Edits to a minibinder against a MurNAc-LAA domain-containing protein

The starting design is a 69-residue minibinder that sits with its second strand and second helix against a MurNAc-LAA domain-containing protein from Fusobacteriaceae. Every structure here is computed, and every binding outcome is inferred from those structures, not measured.

Target sequence: MKRVVIVPGHSYKDPGAVNESLGITEYEYCLNRTLELLKGDTWDDIDVVLKTRNRSYSELPGEIDSLSPDYILELHLNAANKKAQGSEVLYCRASSRGKRMAEIIQKNLVQRLNLADRGAKSKERKEAGGHILWGTKAPCVIVESFFLDSTRELHRQEVYEALRTSIREIVDKGV

Starting design: MTISPRSSPAEWDRMIRALEAIVAALEESDEDFDDTLTIRVGNIRIESPFSGDQLAAARDLLDALRRLR

Modelled complex:
């Protein structure tokens, strides 16, 4: 049984990016996608675990490692200048397994969302996202499905299906 | 193809009821509870803390589960 730990980015009290006109926060968006994977999952060989951040971001990698994951996805939405668009997936520069995960997920996001392909991007420890990418033992990615501040729609079904397909593919390929 | 146990409406409802009972217990206590609680119903697993500082987060999680019912 492979264990996939999914972490909705940010937290209830610190929800990340906000789209006020569409009435949603990054945390709420990512939490709901994770719950959909838990509820709608037909996998009999994959243990999907929702992990929320319960204390601080500094403690999160250790909390994730305590769950003994085989794969780790932290779900995010980008925000910048209300103009940037596209999908990207971040991985630890030193992780070949993280890179393979990121490439699978990015491919499926681009296919489903049909947004700009910003690529699978390596990260150094000191760069944004480096804390979880470098601080966890299992291969880890940060999924930036689209820009919440510039989007006209939420892509709920497309993100769900991209993640679902990617998790199946990662496990099947033994990444 | 088999029907996934994880997707069962009855199992989702059991998870909601289990979390409701936990939230109610947290509301009745003025002391912090233990750290992480594992909730398992069939193949559905949630790892979530129920310490006193996390009561609002537990309520938010419960609301999210109800919306997906």
């Amino acid at each position: 049984m492979k264990r996939v730990v999914i972490v909705p980015g940010h937290s209830y009290k610190d929800p990340g990016a906000v789209n006020e006109s569409l009435g949603i926060t990054e945390y709420e968006y990512c939490l709901n996608r994770t719950l959909e994977l838990l509820k709608g999952d037909t996998w009999d060989d994959i243990d999907v675990v929702l992990k929320t951040r319960n204390r601080s971001y500094s403690e999160l990698p250790g909390e994730i490692d305590s769950l003994s994951p085989d794969y780790i996805l932290e779900l995010h939405l980008n925000a910048a200048n209300k103009k940037a668009q596209g999908s990207e997936v971040l991985y630890c520069r030193a992780s070949s397994r993280g890179k393979r995960m990121a490439e699978i997920i990015q491919k499926n996001l681009v296919q489903r969302l049909n947004l700009a392909d910003r690529g699978a991007k390596s990260k150094e420890r000191k760069e944004a996202g480096g804390h979880i990418l470098w601080g966890t033992k299992a291969p880890c990615v940060i999924v930036e499905s689209f820009f919440l501040d510039s989007t006209r729609e939420l892509h709920r079904q497309e993100v769900y299906e991209a993640l679902r397909t990617s998790i199946r593919e990662i496990v099947d390929k033994g990444v | 193809m088999t029907i996934s146990p994880r997707s069962s409406p009855a199992e989702w409802d059991r998870m909601i009821r289990a979390l409701e009972a936990i939230v109610a217990a947290l509301e009745e206590s003025d002391e912090d509870f233990d750290d992480t609680l594992t909730i398992r119903v069939g193949n559905i697993r949630i790892e979530s803390p129920f310490s006193g500082d996390q009561l609002a987060a537990a309520r938010d999680l419960l609301d999210a589960l109800r919306r997906l019912r």

On the binder's strand, Arg45 forms a salt bridge with target Asp47 while lying near target Arg3. Binder Ile46 rests against target Leu50, and binder Glu47 pairs with that leucine's backbone. The binder's helix sets Leu61, Leu65 and Leu68 against target Leu35, and Ala56 and Asp60 against target Tyr12. Binder Ser7 and Trp12 meet target Lys39.

All edits are to the binder. Each mutant is made from, and compared with, the best design so far, called the template.

Mutant 1. Changing Ser4 to Asn, Glu47 to Lys and Arg69 to Met is predicted to be unfavorable for binding. In the template, Glu47 lies against target Val49 and Leu67, while the other two residues only graze the target. Lysine reverses the charge on the pairing strand, but the mutant cannot be placed reliably, so the cause is uncertain. The template stays.

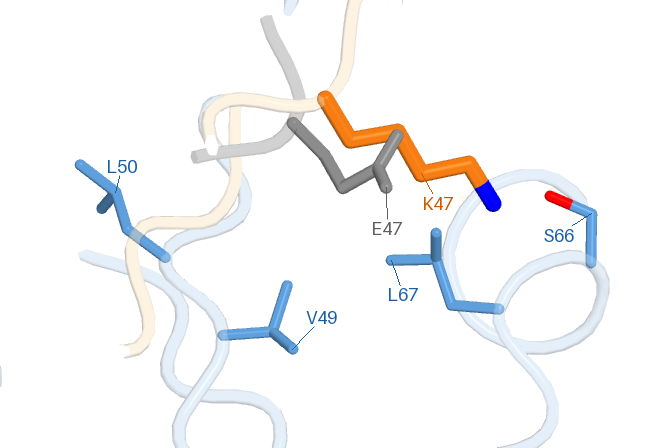
Glu47 to Lys is overlaid on the template's pose near target Val49, Leu50 and Leu67, with the old side chain gray, the new one orange and target residues blue. Here and below, any dashes link polar atoms that lie close in one sampled model; some don't hold up in repeat predictions, and the text doesn't count them.

Mutant 2. Ser4 to Thr with Ile46 to Glu appears detrimental to predicted binding, and both edits are dropped. Binder Ile46 gives target Leu50 a hydrophobic partner. Burying a carboxylate there would probably be costly, although no dependable model of the complex confirms this.

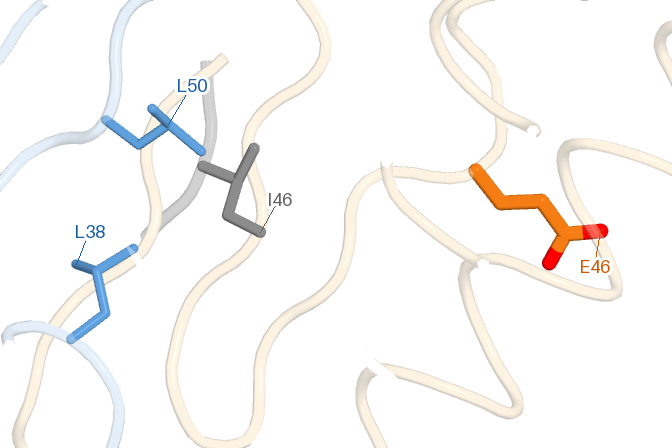
Ile46 to Glu is overlaid on the template's pose beside target Leu38 and Leu50.

Mutant 3. With Arg6 to Tyr, Pro49 to Thr and Arg67 to Asn, the binder is expected to associate about as readily as the template, which is retained. Tyrosine cannot keep the salt bridge from binder Arg6 to target Asp41, and the other two positions make only marginal contact. The bridge may be dispensable, but the mutant's placement is uncertain and the edits could offset one another.

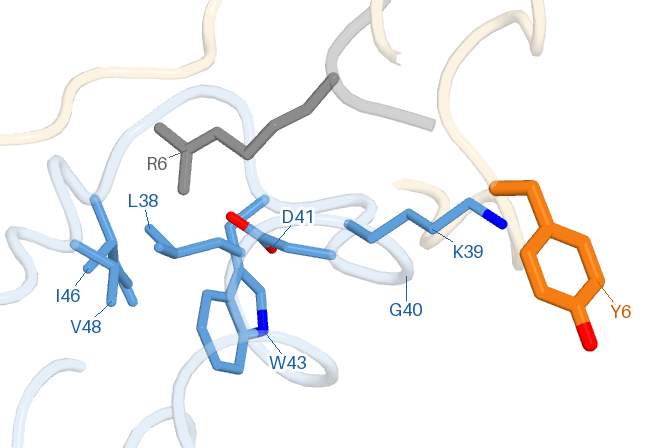
Arg6 to Tyr is shown on the template's pose near target Lys39, Asp41 and Trp43.

Mutant 4. After Arg45 to Glu and Arg69 to Glu, predicted engagement of the target wanes, so the template stands. Glu45 would face target Asp47 with a like charge where arginine forms a salt bridge. Repulsion is a plausible cause, though the new contacts are unresolved and the loss of binder Arg69 may contribute.

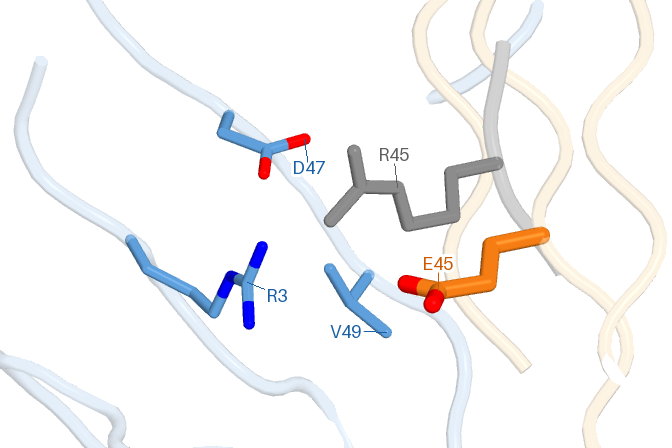
Arg45 to Glu is shown on the template's pose with target Arg3, Asp47 and Val49.

Mutant 5. Modeling suggests that Gln54 to Glu with Arg69 to Tyr loosens binding, and neither edit is kept. Binder Gln54 has no consistent partner, Arg69 only brushes target Lys39, and the mutant has no clear pose. The contacts do not explain this result.

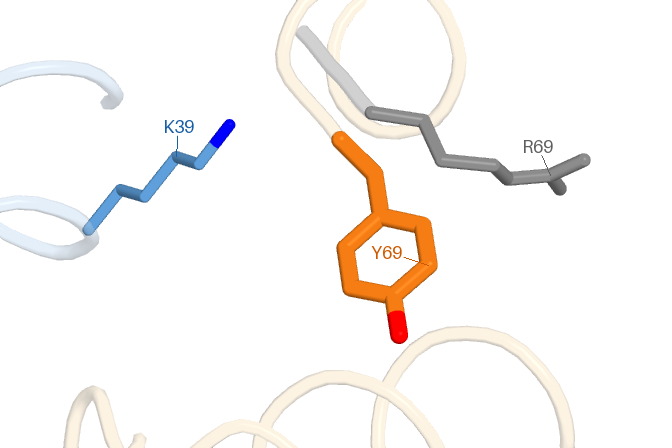
Arg69 to Tyr is shown beside target Lys39.

Mutant 6. With Glu11 to Gln, Arg45 to Gln and Asp60 to Arg in place, predicted binding rises, and this mutant becomes the template. Binder Gln45 stays against target Val49 and makes a backbone hydrogen bond with target Leu50, while binder Arg40 takes over the salt bridge to target Asp47. A neutral residue at 45 may suit a surface bearing both Arg3 and Asp47. Binder Arg60 keeps the contact with target Tyr12, now joined by binder Ala57, and position 11 remains out of steady contact. Binder Ser7 loses its backbone pairing with target Lys39. No edit can be credited alone.

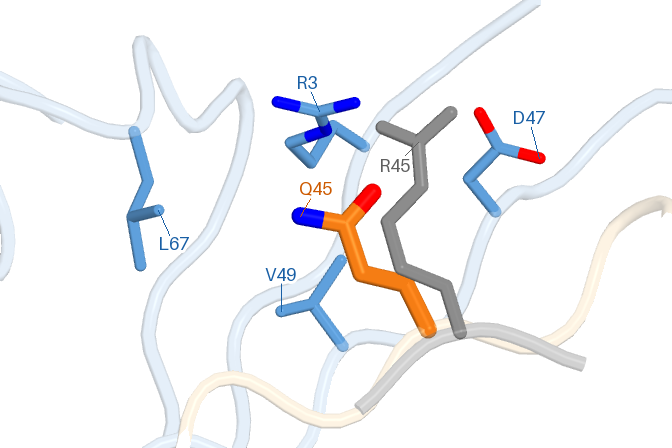
Arg45 to Gln is shown with target Arg3, Asp47, Val49 and Leu67.

Mutant 7. Glu47 to Ala with Leu61 to Met is favorable for predicted binding, and both edits pass into the template. Ala47 keeps the contacts with target Leu50, Lys51 and Leu67 and adds a backbone hydrogen bond with target Thr52. Met61 still touches target Leu31 but exchanges Leu35 for Leu50. Binder Trp12 now reaches target Leu35 and binder Asp35 reaches target Asn54, although the bridge from binder Arg40 is lost. Longer strand pairing or the fit of the flexible methionine could account for the gain.

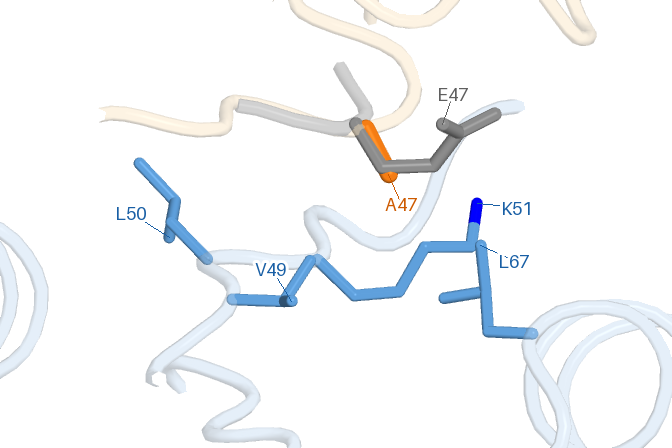
Glu47 to Ala is shown with target Val49, Leu50, Lys51 and Leu67.

Mutant 8. The combination of Trp12 to Tyr, Asp53 to Thr and Ala57 to Arg appears strongly detrimental to predicted binding and is discarded. The template's Trp12 spans target Leu35, Leu38 and Lys39, whereas the other two residues hardly reach the target. A smaller, more polar ring may cover this patch poorly, but no trustworthy pose is available to check.

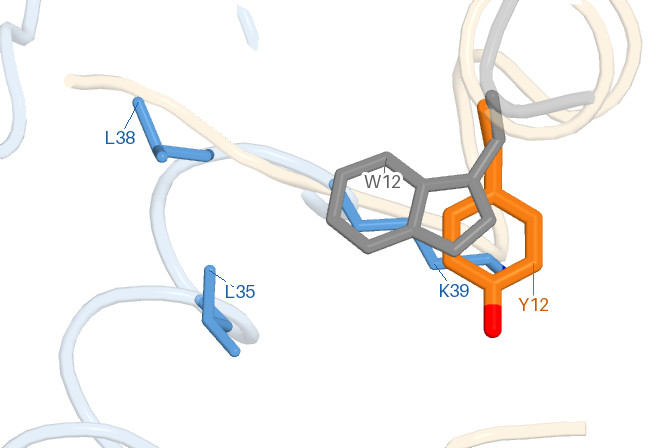
Trp12 to Tyr is overlaid on the template's pose against target Leu35, Leu38 and Lys39.

Mutant 9. Carrying Ser7 to Pro, Phe50 to Pro and Ser51 to Glu, the binder is expected to associate far less readily, and the template is unchanged. The two serines donate hydrogen bonds to the target backbone at Lys39 and Arg53, respectively, and the backbone of binder Phe50 bonds to target Thr52. Proline lacks an amide hydrogen and restricts the chain, so it may distort either loop. The mutant's own contacts cannot be assigned.

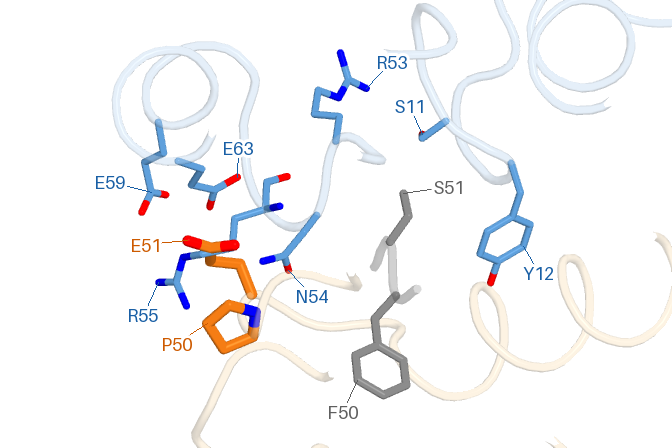
Ser51 to Glu and Phe50 to Pro are shown on the template's pose near target Arg53, Asn54 and Arg55.

Mutant 10. After Glu31 to Pro, Ser48 to Ile and Arg60 to Asp, modeled engagement weakens, and the edits are set aside. Binder Ser48 hydrogen-bonds to target Lys51 and Thr52, but Ile48, which has no hydroxyl, holds no steady contact. The binder shifts: its Asp35 leaves target Asn54 and Arg55, and its Asp53 gains a salt bridge with target Lys13. Position 60 touches target Tyr12 either way, and position 31 has no lasting partner. Loss of the serine's bonds is a likely, though unproven, cause.

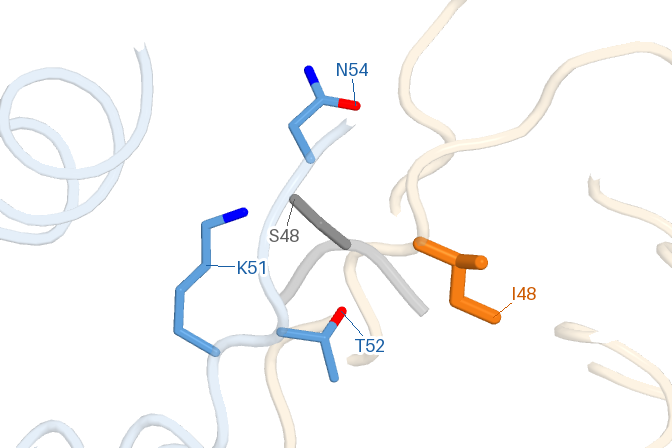
Ser48 to Ile is shown with target Lys51, Thr52 and Asn54.

Mutant 11. Modeling suggests that Ser8 to Thr with Phe50 to Leu greatly loosens binding, so the template remains. Binder Ser8 has no regular contact, and Phe50 bonds to target Thr52 through its backbone, as leucine also could. With the mutant's pose undetermined, the contacts leave this large loss unexplained.

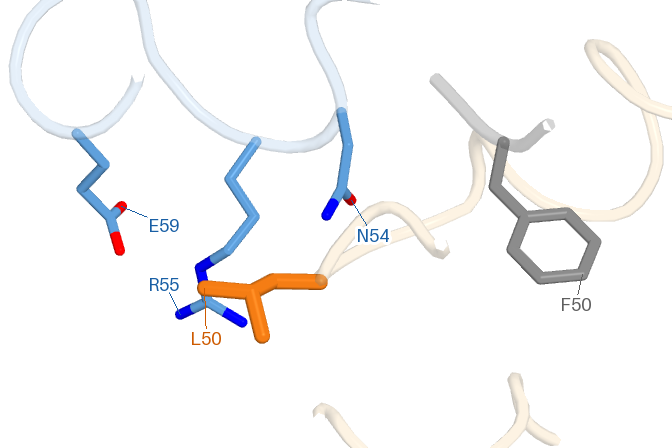
Phe50 to Leu is overlaid on the template's pose near target Asn54, Arg55 and Glu59.

Mutant 12. With Arg40 to Tyr, Ser51 to Leu and Ala57 to Met in place, predicted binding falls sharply, and none is retained. Tyr40 removes a positive charge near target Arg3, but Leu51 cannot reproduce serine's hydrogen bond to the backbone of target Arg53, and Met57 adds bulk beside target Tyr12. Either cost might outweigh the relief, though the complex is too uncertain to tell.

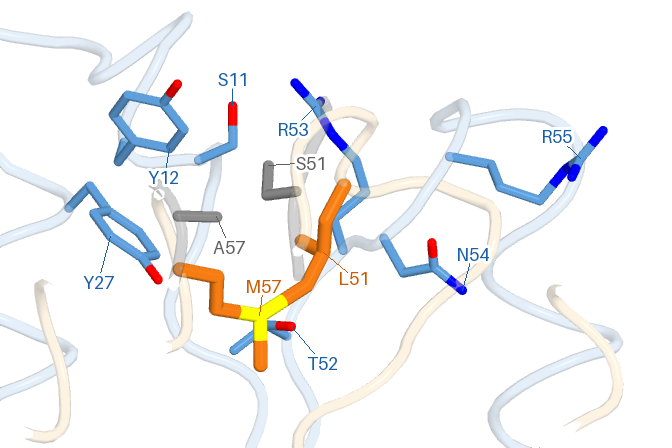
Ser51 to Leu and Ala57 to Met are shown on the template's pose near target Tyr12, Arg53 and Arg55.

Mutant 13. Leu65 to Glu with Arg67 to Ser is computed to be highly unfavorable for binding and is rejected. Binder Leu65 lies against target Leu35, while binder Arg67 only skims target Glu28. No reliable pose emerges, but a charge within the leucine cluster is the more plausible cause.

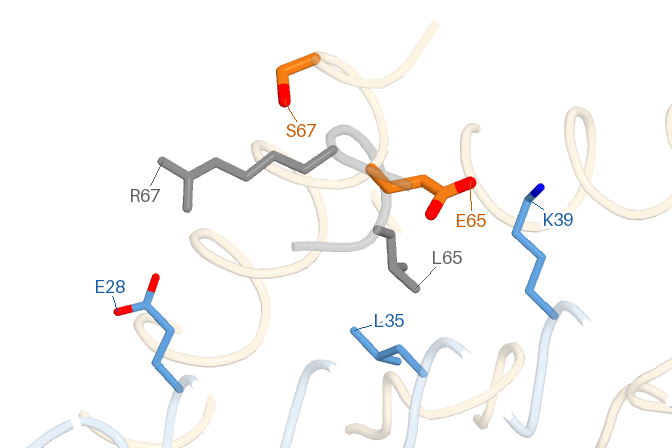
Leu65 to Glu and Arg67 to Ser are overlaid on the template's pose with target Glu28, Leu35 and Lys39.

Mutant 14. Changing Ser7 to Tyr, Asp53 to Trp and Arg67 to Ser appears severely detrimental to predicted binding, and the template holds. The small Ser7 hydrogen-bonds to the backbone of target Lys39, where tyrosine may not fit. Trp53 also replaces an acid near target Lys13. Without a credible pose, these effects cannot be separated from each other or from the edit at 67.

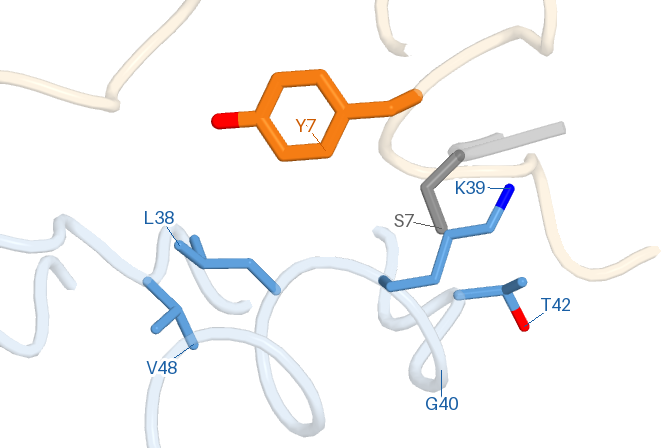
Ser7 to Tyr is shown near target Leu38, Lys39 and Gly40.

Mutant 15. With Ala47 to Glu and Ser51 to Asp, the binder is predicted to associate far more readily, and it becomes the template. The restored Glu47 has the same partners as alanine. Asp51 gives up serine's bond to target Arg53 and forms salt bridges with target Lys13 and Arg55. Binder Asp35 loses its contacts with target Asn54 and Arg55, while binder Asn43 gains hydrogen bonds to the target backbone at Trp43, Ile46 and Val48. The new charge pairing offers a reasonable explanation, but Asp51 is never tested alone, and an acid at 51 does not suffice in mutant 9, where glutamate accompanies two prolines.

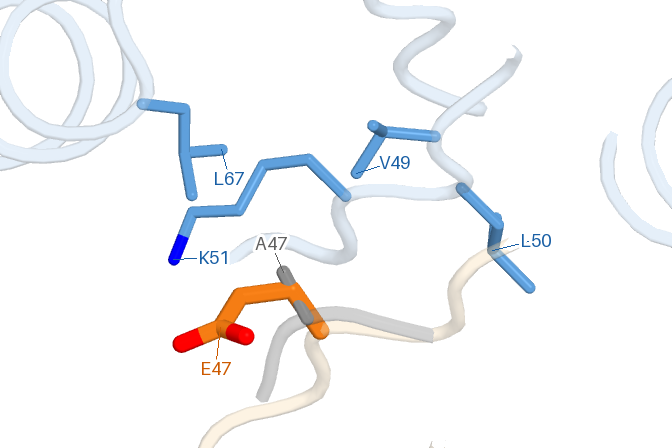
Ala47 to Glu is shown with target Val49, Leu50, Lys51 and Leu67.

Mutant 15 is the best design overall, with predicted binding far above that of the start and a confidently modeled interface. Its net edits are Glu11 to Gln, Arg45 to Gln, Ser51 to Asp, Asp60 to Arg and Leu61 to Met.

Final design: MTISPRSSPAQWDRMIRALEAIVAALEESDEDFDDTLTIRVGNIQIESPFDGDQLAAARRMLDALRRLR

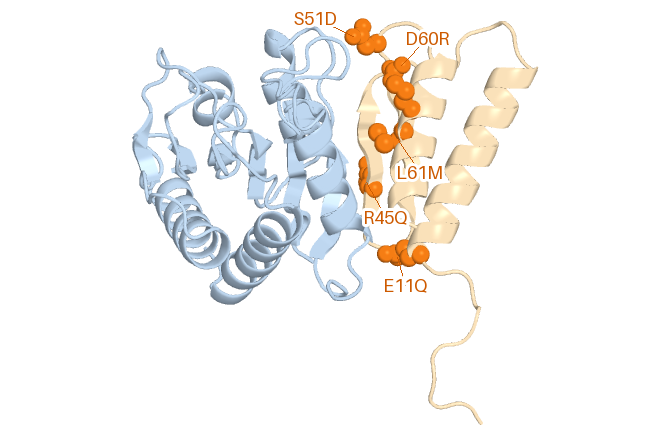
The whole final complex is shown with the target pale blue, the binder pale orange and the side chains that differ from the start as orange spheres.

Because the edits always come in groups, preferences at single positions remain inferences. The predictions favor a binder strand that pairs with the target backbone from Val48 to Thr52, with Asn43 leading into it, neutral Gln45, hydrophobic Ile44 and Ile46, and a small hydrogen-bonding Ser48. Position 47 accommodates alanine or glutamate. They also favor large nonpolar side chains at binder positions 12, 61, 65 and 68 over target Leu35, Leu38 and Leu50, an arginine at 60 against target Tyr12, and an aspartate at 51 between target Lys13 and Arg55. They disfavor mutants with acids at binder positions 45, 46 or 65, lysine at 47, a smaller ring at 12, replacements for Phe50, or proline or bulky hydrophobic residues where serines bond to the target.